Antibody Fv design against a bacterial carbamoyl-phosphate synthase

The target is a 146-residue sequence, possibly a single domain, of the glutamine-hydrolyzing carbamoyl-phosphate synthase from Pseudomonadota. The site consists mainly of two helices and the loop that follows the second.

Target sequence: MRSSPSHCRRRAAGKAALSGHDPAREGTVFVSVRNSDKEGIVPAVRHLLDQGFRVIATGGTQSYLAEQGLAVERVNKVAEGQPHIVDRIIDGDIALIFNTTEGWQSLLDSQSIRMAALASKVPYYTTAAASVAAAAAISAISPDRS

Starting Fv: VH: QVQLQQSDAELVKPGASVKISCKASGYDIRWDSIHWVKQKPEQGLEWIGYIDPLQDLIKYNEKFKGKATLTADKSSSTAYMQLNSLTSEDSAVYFCKMYTLSYWGQGTTLTVSS VL: DIVMTQSQKFMSTSLGNRVSVTCKASQNVSLYLAWFQQKPGQSPKTLIYSAFFRNSGVPDRFTGSGSGTDFTLTINNVQSEDLAEYFCQQEYGSPWTFGGGTKLEIK

A model of the two together, with the target as the first chain:
């Protein structure tokens, strides 16, 4: 378990967007979406990167986002072994989760991720539309970047 | 304060090569892809390609394959574009830009003159 | 290549007015469209990305709308500093092509 930095940073979960002045590198967003949602999630990811967040994603999602020129790091699914996304959530390193599910393997990983997010009080969005709306709410901090 | 500083204007002869630099200050280029854009007054803007230093991924507009070579030096936070076998058609202003953070370099004017 | 068409090459308006710059893609580009402003002698400045997100520091009088093939940049309450050329760019299919530009004049 990683025991570093402050877990009191709330800027990446929308509240920080309303109260903070410099959100650059304040949080990491996890993205894992079904194929049908990959095209629709790009605007949200691009916006969060523009707002100074880091973004990490599981294999297929990461590959899709990289093809769009988005600087997104790959993170293991639970089934792919440690270190994986649940380790990052438990460590308090994840500020926001965009996760949709498909397939039996994705469902297993999604349940583990959802339980870790609940225990760690990380906002968790399960549709592309809700994820885009959540990302847009964070843009309220934009004056600090002008 | 993120800033992209490009190298100075170049005046070169046909057949030569040139290497344009794009140095990021206030930000590490690993965390955004660097795009290159060509602008000619009569032809508008053309996307040349990008380099993603995080992924070591390079993508080119097919029209510029063989003409342009994109590289990056992560340790100096500098992206480069080399243009080869220059002709008068390569005379233009060339911009670098960060993709997600949307900062633009100031542009580098290239004049290819016999 | 996806062709991006800005049918109005020139527009003229007065301070305080509302103007709309249009951009049409030759095929579906989803929301993958950006708008840029370029003043004479300067590099472009990103105004809007992903069709509707304002870039940091861009006044809220600039709004983007549309999806698929038809996109609009709307400038409300036009100011003197809005004298510029405006370009769209699709980011859906390689190569990422630009529109031909729309020059806005302010009386």
């Amino acid at each position: 378990m990683r025991s570093s930095p402050s877990h009191c940073r709330r800027r990446a979960a929308g509240k920080a967007a309303l109260s903070g002045h410099d959100p650059a590198r304040e949080g990491t967003v996890f993205v894992s979406v079904r194929n049908s949602d990959k095209e629709g999630i790009v605007p949200a990811v691009r916006h969060l990167l523009d707002q100074g967040f880091r973004v990490i994603a599981t294999g297929g999602t990461q590959s899709y986002l990289a093809e769009q020129g988005l600087a997104v790091e790959r993170v293991n699914k639970v089934a792919e072994g440690q270190p994986h996304i649940v380790d990052r959530i438990i460590d308090g390193d994840i500020a926001l989760i965009f996760n949709t599910t498909e397939g039996w393997q994705s469902l297993l990983d999604s349940q583990s991720i959802r339980m870790a997010a609940l225990a760690s009080k990380v906002p968790y969005y399960t549709t592309a539309a809700a994820s885009v709306a959540a990302a847009a709410a964070i843009s309220a901090i934009s004056p600090d970047r002008s | 304060q993120v800033q992209l500083q490009q190298s100075d204007a170049e005046l070169v002869k046909p057949g030569a090569s040139v290497k344009i630099s794009c140095k990021a200050s206030g930000y590490d280029i690993r965390w955004d892809s660097i795009h290159w854009v060509k602008q000619k007054p009569e032809q508008g803007l053309e996307w040349i390609g990008y380099i993603d230093p995080l992924q070591d991924l390079i993508k080119y507009n097919e029209k510029f394959k063989g003409k342009a070579t994109l590289t990056a030096d992560k340790s100096s936070s500098t992206a480069y574009m080399q243009l080869n076998s220059l002709t008068s058609e390569d005379s233009a202003v060339y911009f670098c830009k960060m993709y997600t953070l949307s900062y633009w370099g100031q542009g580098t004017t290239l004049t290819v003159s016999s | 290549d996806i062709v991006m068409t800005q049918s109005q090459k020139f527009m003229s308006t007065s301070l305080g007015n509302r103007v709309s710059v249009t951009c049409k893609a030759s095929q579906n580009v989803s929301l993958y469209l950006a708008w840029f402003q370029q003043k004479p002698g300067q590099s472009p400045k990103t105004l809007i990305y992903s069709a509707f997100f304002r870039n940091s520091g861009v006044p809220d009088r600039f709004t983007g709308s549309g999806s698929g093939t038809d996109f609009t940049l709307t400038i409300n309450n036009v100011q003197s500093e809005d004298l510029a050329e405006y370009f769209c760019q699709q980011e859906y299919g390689s190569p990422w092509t630009f529109g031909g530009g729309t020059k806005l004049e302010i009386k």

Residues are numbered sequentially along each chain. Antibody residues are marked heavy or light, and unmarked ones belong to the target. All structures and outcomes here are a model's predictions about the interface, and none is a laboratory measurement.

At the start, the light chain and heavy CDR-H3 cover the helix running through Glu39, Pro43, Arg46, His47 and Asp50. Heavy CDR-H1 and CDR-H2 mostly face the stretch from Gln62 to Glu73. Each trial is built on the running best and compared with it.

In the first trial, light Ser50→Asp is predicted to diminish binding sharply. The serine, in CDR-L2, rests against Pro43, and with aspartate the model cannot place the antibody reliably. Burying a charge against a proline ring may be costly, even with Arg46 nearby.

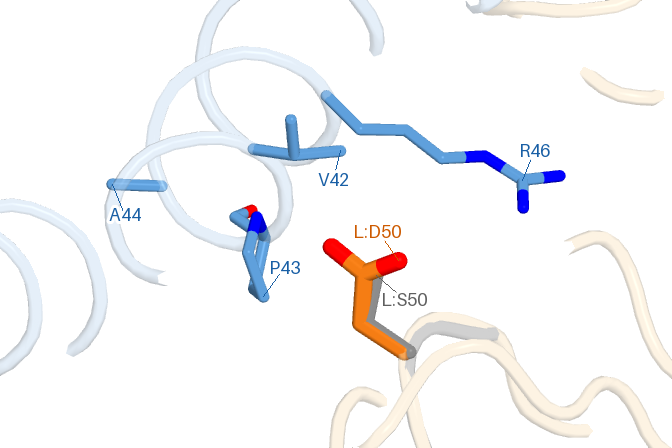
Light Ser50→Asp, laid onto the earlier design's pose near Pro43 and Arg46, with the old side chain gray, the new one orange and target residues blue. In every panel, a dashed line is a polar contact in that particular model; the text counts only contacts that most of the models share.

Heavy Leu101→Arg leaves predicted binding about the same. This CDR-H3 position lies against Asp50 with either side chain. The arginine brings a complementary charge but forms no salt bridge here, and the leucine stays.

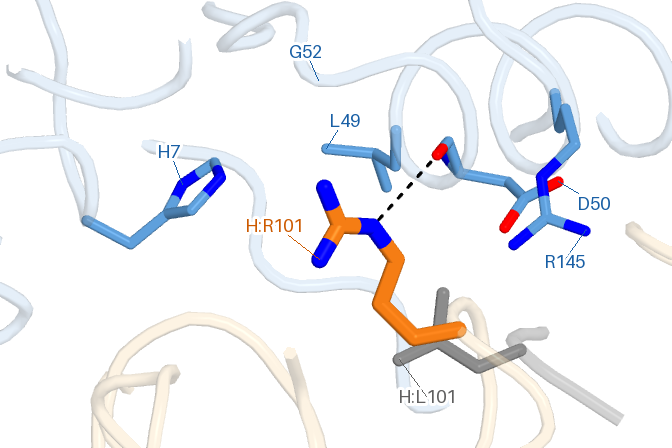
Heavy Leu101→Arg beside Leu49 and Asp50.

Light Ser56→Arg has no appreciable effect on predicted binding. The CDR-L2 serine touches Arg145 and hydrogen-bonds to its backbone, while the arginine reaches Asp50 for a salt bridge and a backbone hydrogen bond. The exchange appears to be roughly even, and it is not kept.

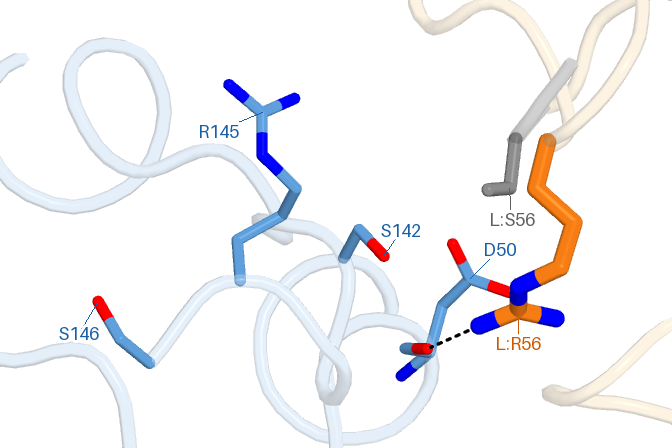
Light Ser56→Arg with Asp50 and Arg145.

Light Tyr49→Leu is predicted to diminish binding severely. This framework tyrosine lies across Arg46, His47 and Asp50 and hydrogen-bonds to the last two. Leucine has neither the broad ring nor the hydroxyl, which probably explains why the variant finds no dependable binding position.

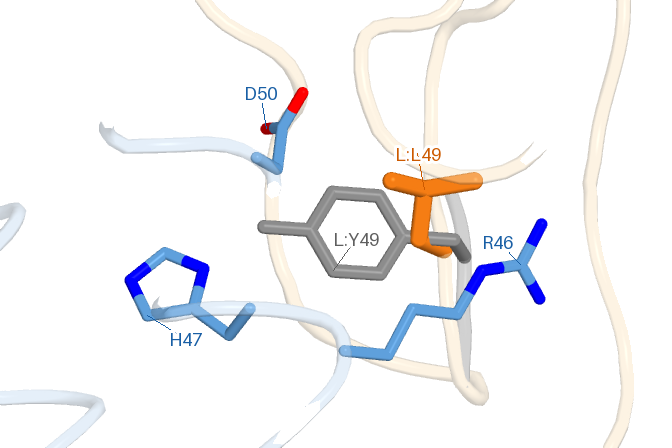
Light Tyr49→Leu facing Arg46, His47 and Asp50.

Heavy Leu101→Arg/light Ser56→Arg is predicted to boost binding. Both arginines hydrogen-bond to the backbone of Asp50, and light Arg56 also pairs with its carboxylate. Elsewhere, heavy Leu54 gains contact with Val72. Since neither mutation helps alone, the gain seems to need the pair, perhaps because holding Asp50 from both chains steadies this edge of the interface. The double mutant becomes the running best.

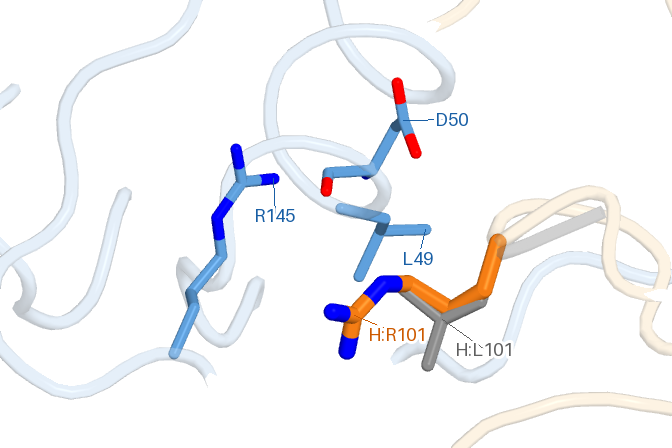
Heavy Leu101→Arg near Leu49, Asp50 and Arg145.

With heavy Thr100→Ser/light Arg56→Ser, the model predicts diminished binding. In CDR-H3, the threonine touches Arg46 and Leu49, whereas serine, lacking the methyl group, keeps only Leu49. Light Ser56 gives up the bonds to Asp50 and merely grazes the target's C-terminal tail. Heavy Leu54 also loses Val72, and heavy Gln55 loses Ala66. Either mutation could be responsible, and both are dropped.

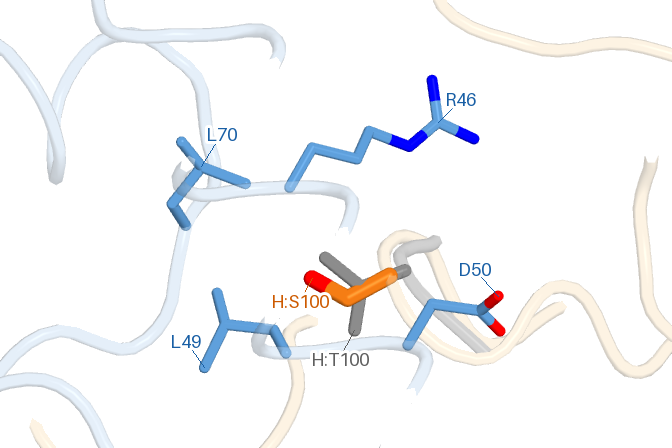
Heavy Thr100→Ser among Arg46, Leu49, Asp50 and Leu70.

Predicted binding holds steady with light Ser50→Gln. Glutamine keeps the Pro43 contact and extends to Arg46, which gains hydrogen bonds to the heavy Thr100 backbone and heavy Ser102 but loses its salt bridge to light Glu91. The serine stays. That a larger neutral residue fits suggests that aspartate's trouble here is charge rather than bulk.

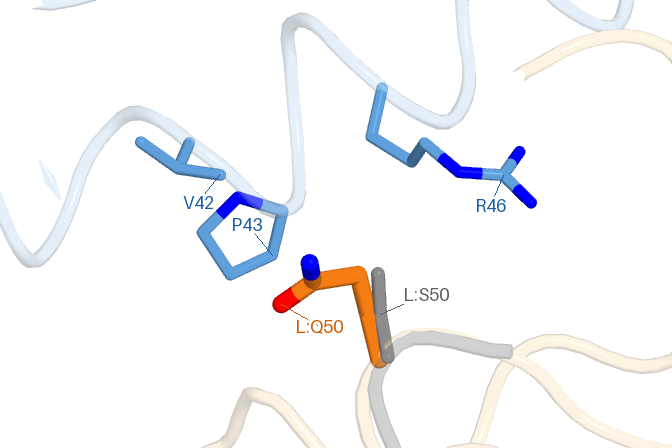
Light Ser50→Gln next to Val42, Pro43 and Arg46.

Heavy Leu54→Ile/light Phe53→His is predicted to diminish binding. In CDR-H2, the leucine lies along Ala71, Val72 and Glu73, but the β-branched isoleucine makes no lasting contact. In CDR-L2, the smaller, more polar histidine keeps phenylalanine's contacts with His47 and Ala136 and loses Pro43. Heavy Trp31 also parts from Glu73, and heavy Gln55 from Ala66. Reduced packing is the likely cause, though it cannot be assigned to one mutation. Neither is kept.

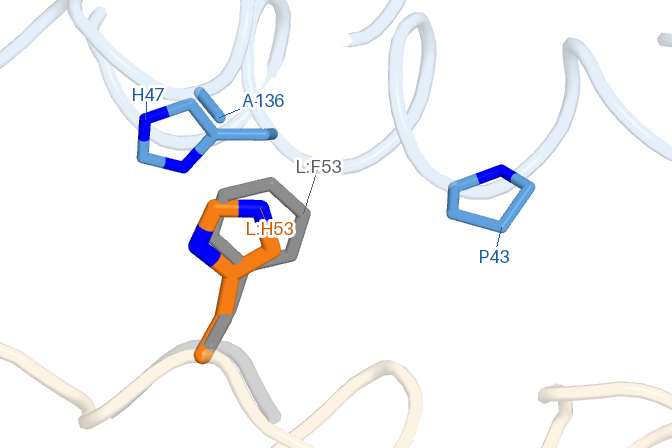
Light Phe53→His with Pro43, His47 and Ala136.

For light Phe53→Ser/light Trp96→Asp, the prediction is greatly diminished binding. The phenylalanine covers Pro43, His47 and Ala136, and the CDR-L3 tryptophan leans on Gln68. With small polar groups replacing both rings, the model settles on no trustworthy complex. Lost aromatic surface is a plausible reason, as is the new charge, and the trial does not separate the two positions.

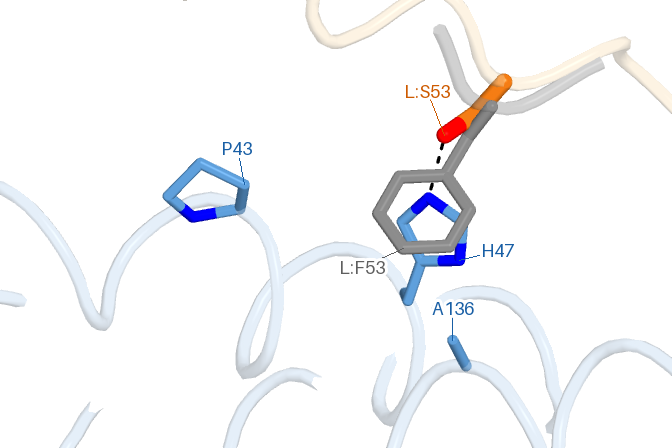
Light Phe53→Ser opposite Pro43, His47 and Ala136.

Heavy Gly26→Ser is predicted to leave binding essentially unchanged. Neither residue at this CDR-H1 position keeps in contact with the target, so the added hydroxyl has nothing there to engage. The glycine stays.

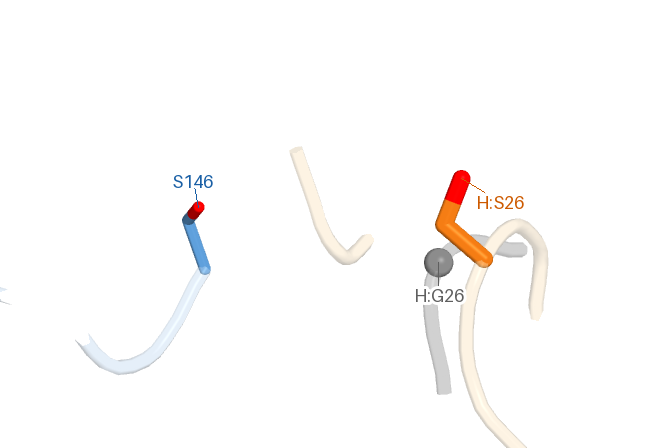
Heavy Gly26→Ser with Ser146.

Heavy Tyr50→Val is predicted to diminish binding by a wide margin. The CDR-H2 tyrosine hydrogen-bonds to the backbone of Ala66 and sits against Gly69, where the absence of a side chain lets a ring come close. Valine makes no consistent contact, presumably being too short to span the gap, and it has no hydroxyl to offer.

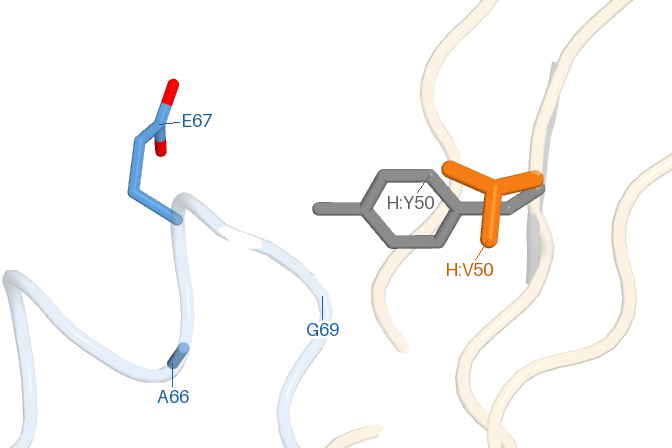
Heavy Tyr50→Val near Ala66, Glu67 and Gly69.

With heavy Gln55→Asn, the model predicts a boost in binding. Both CDR-H2 amides hydrogen-bond to Gln62. Asparagine gives up contact with Ala66 and restores a hydrogen bond to the Val72 backbone that glutamine makes in the starting design but not in the running best. The shorter side chain may hold its amide in place more easily. This variant is now the running best.

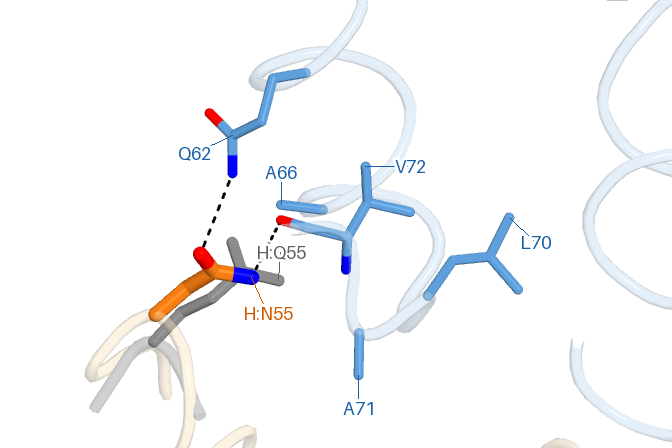
Heavy Gln55→Asn with Gln62, Ala66 and Val72.

Heavy Leu57→Asp/light Arg56→Ser is predicted to diminish binding. The CDR-H2 leucine makes a nonpolar contact with Ala66, which aspartate only brushes, and light Ser56 again lets go of Asp50. Both losing trials that remove light Arg56 are consistent with its mattering, but each includes a second mutation that could contribute. The running best is unchanged.

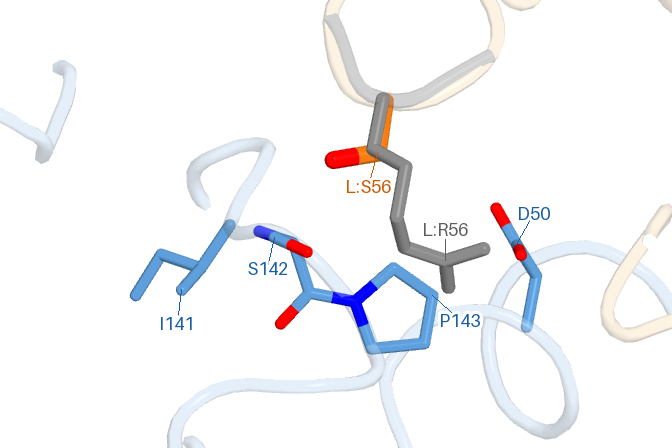
Light Arg56→Ser with Asp50, Ser142 and Pro143.

Light Tyr32→Leu makes little difference to predicted binding. The CDR-L1 tyrosine touches Glu39 and Val42 and hydrogen-bonds to the Glu39 backbone. Leucine shifts to Val42 and Pro43, where nonpolar contact apparently compensates for the lost bond. The tyrosine is retained.

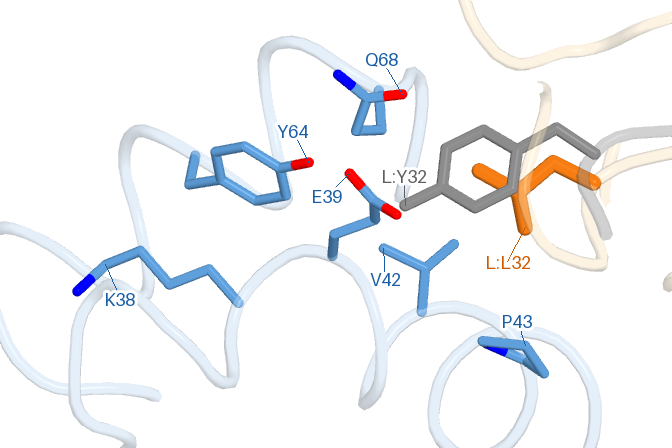
Light Tyr32→Leu beside Glu39, Val42 and Pro43.

Heavy Arg101→Lys is predicted to be about neutral for binding. Lysine preserves both the contact with Asp50 and the hydrogen bond to its backbone, and light Tyr32 picks up Gln68. Either long, positively charged side chain seems to serve, and the arginine stays.

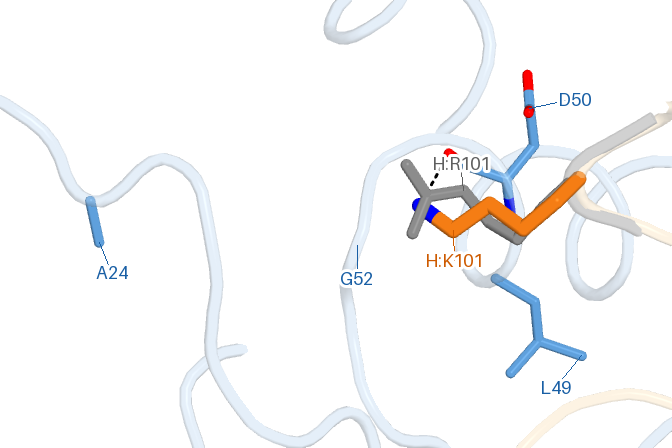
Heavy Arg101→Lys near Leu49 and Asp50.

The model predicts no real change in binding for heavy Arg30→Met. Both residues only skim Ala71 from CDR-H1, so the charge here probably matters little. Heavy Tyr50 loses a hydrogen bond to the Gly69 backbone without evident cost. The mutation is not adopted.

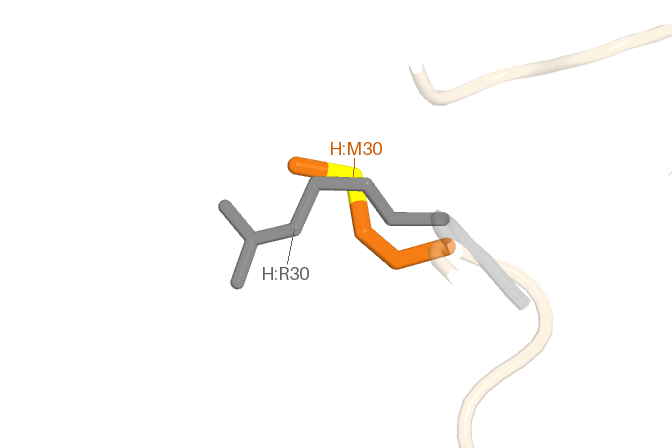
Heavy Arg30→Met, with no target residue close enough to be drawn.

Heavy Asp52→Leu is predicted to boost binding. The CDR-H2 aspartate hardly reaches Leu70 and Ala71, whereas leucine nestles against Ala66, Gly69, Leu70 and Ala71. That surface has no charge to pair with a carboxylate and likely suits a hydrophobic side chain better. Light Tyr32 also gains Gln68. The improvement comes even though heavy Asn55 loses its hydrogen bonds to Gln62 and Val72, so those bonds appear dispensable in this setting. The leucine is carried forward.

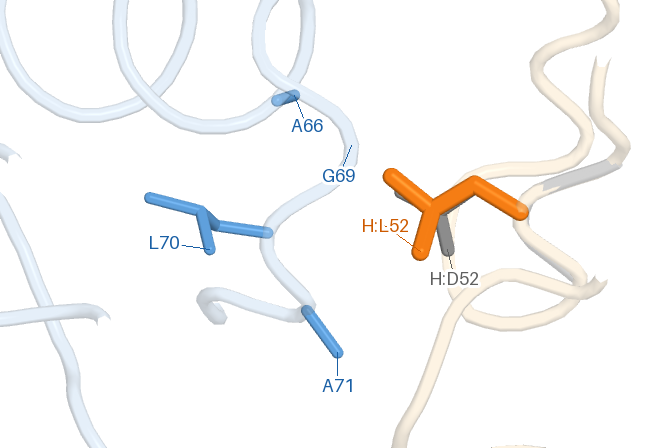
Heavy Asp52→Leu with Ala66, Gly69, Leu70 and Ala71.

The best design overall carries heavy Asp52→Leu/heavy Gln55→Asn/heavy Leu101→Arg/light Ser56→Arg. It is predicted to bind far better than the starting Fv, and its interface is modelled with confidence. In this complex, both new arginines form salt bridges with Asp50.

Final Fv: VH: QVQLQQSDAELVKPGASVKISCKASGYDIRWDSIHWVKQKPEQGLEWIGYILPLNDLIKYNEKFKGKATLTADKSSSTAYMQLNSLTSEDSAVYFCKMYTRSYWGQGTTLTVSS VL: DIVMTQSQKFMSTSLGNRVSVTCKASQNVSLYLAWFQQKPGQSPKTLIYSAFFRNRGVPDRFTGSGSGTDFTLTINNVQSEDLAEYFCQQEYGSPWTFGGGTKLEIK

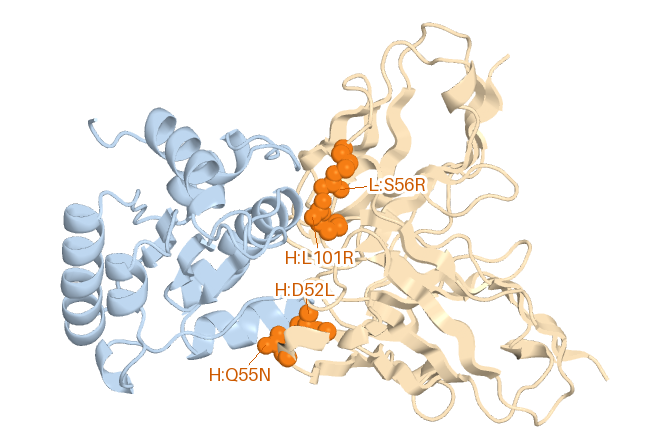
The whole final complex, with the target pale blue, the antibody pale orange and the side chains that differ from the start as orange spheres.

On the helix from Glu39 to Asp50, the predictions favor tyrosine at light 49, spanning Arg46, His47 and Asp50, and two positive residues converging on Asp50: arginine at light 56 with arginine or lysine at heavy 101. Over Pro43, light 50 accepts neutral serine or glutamine, and light 32 accepts tyrosine or leucine.

Along Ala66 to Glu73, they favor tyrosine at heavy 50, reaching the exposed backbone, and leucine at heavy 52, covering the uncharged patch around Gly69. Asparagine is preferred to glutamine at heavy 55, although the two are compared only before that leucine is added.

Heavy Leu54, Leu57 and Thr100 and light Phe53 and Trp96 are worth keeping, with the caveat that they are changed only in double mutants. Heavy 26 and 30 offer no gain with the residues tried. Above all, the predictions argue against aspartate at light 50 and against replacing the tyrosine at light 49 or heavy 50 with a smaller aliphatic side chain.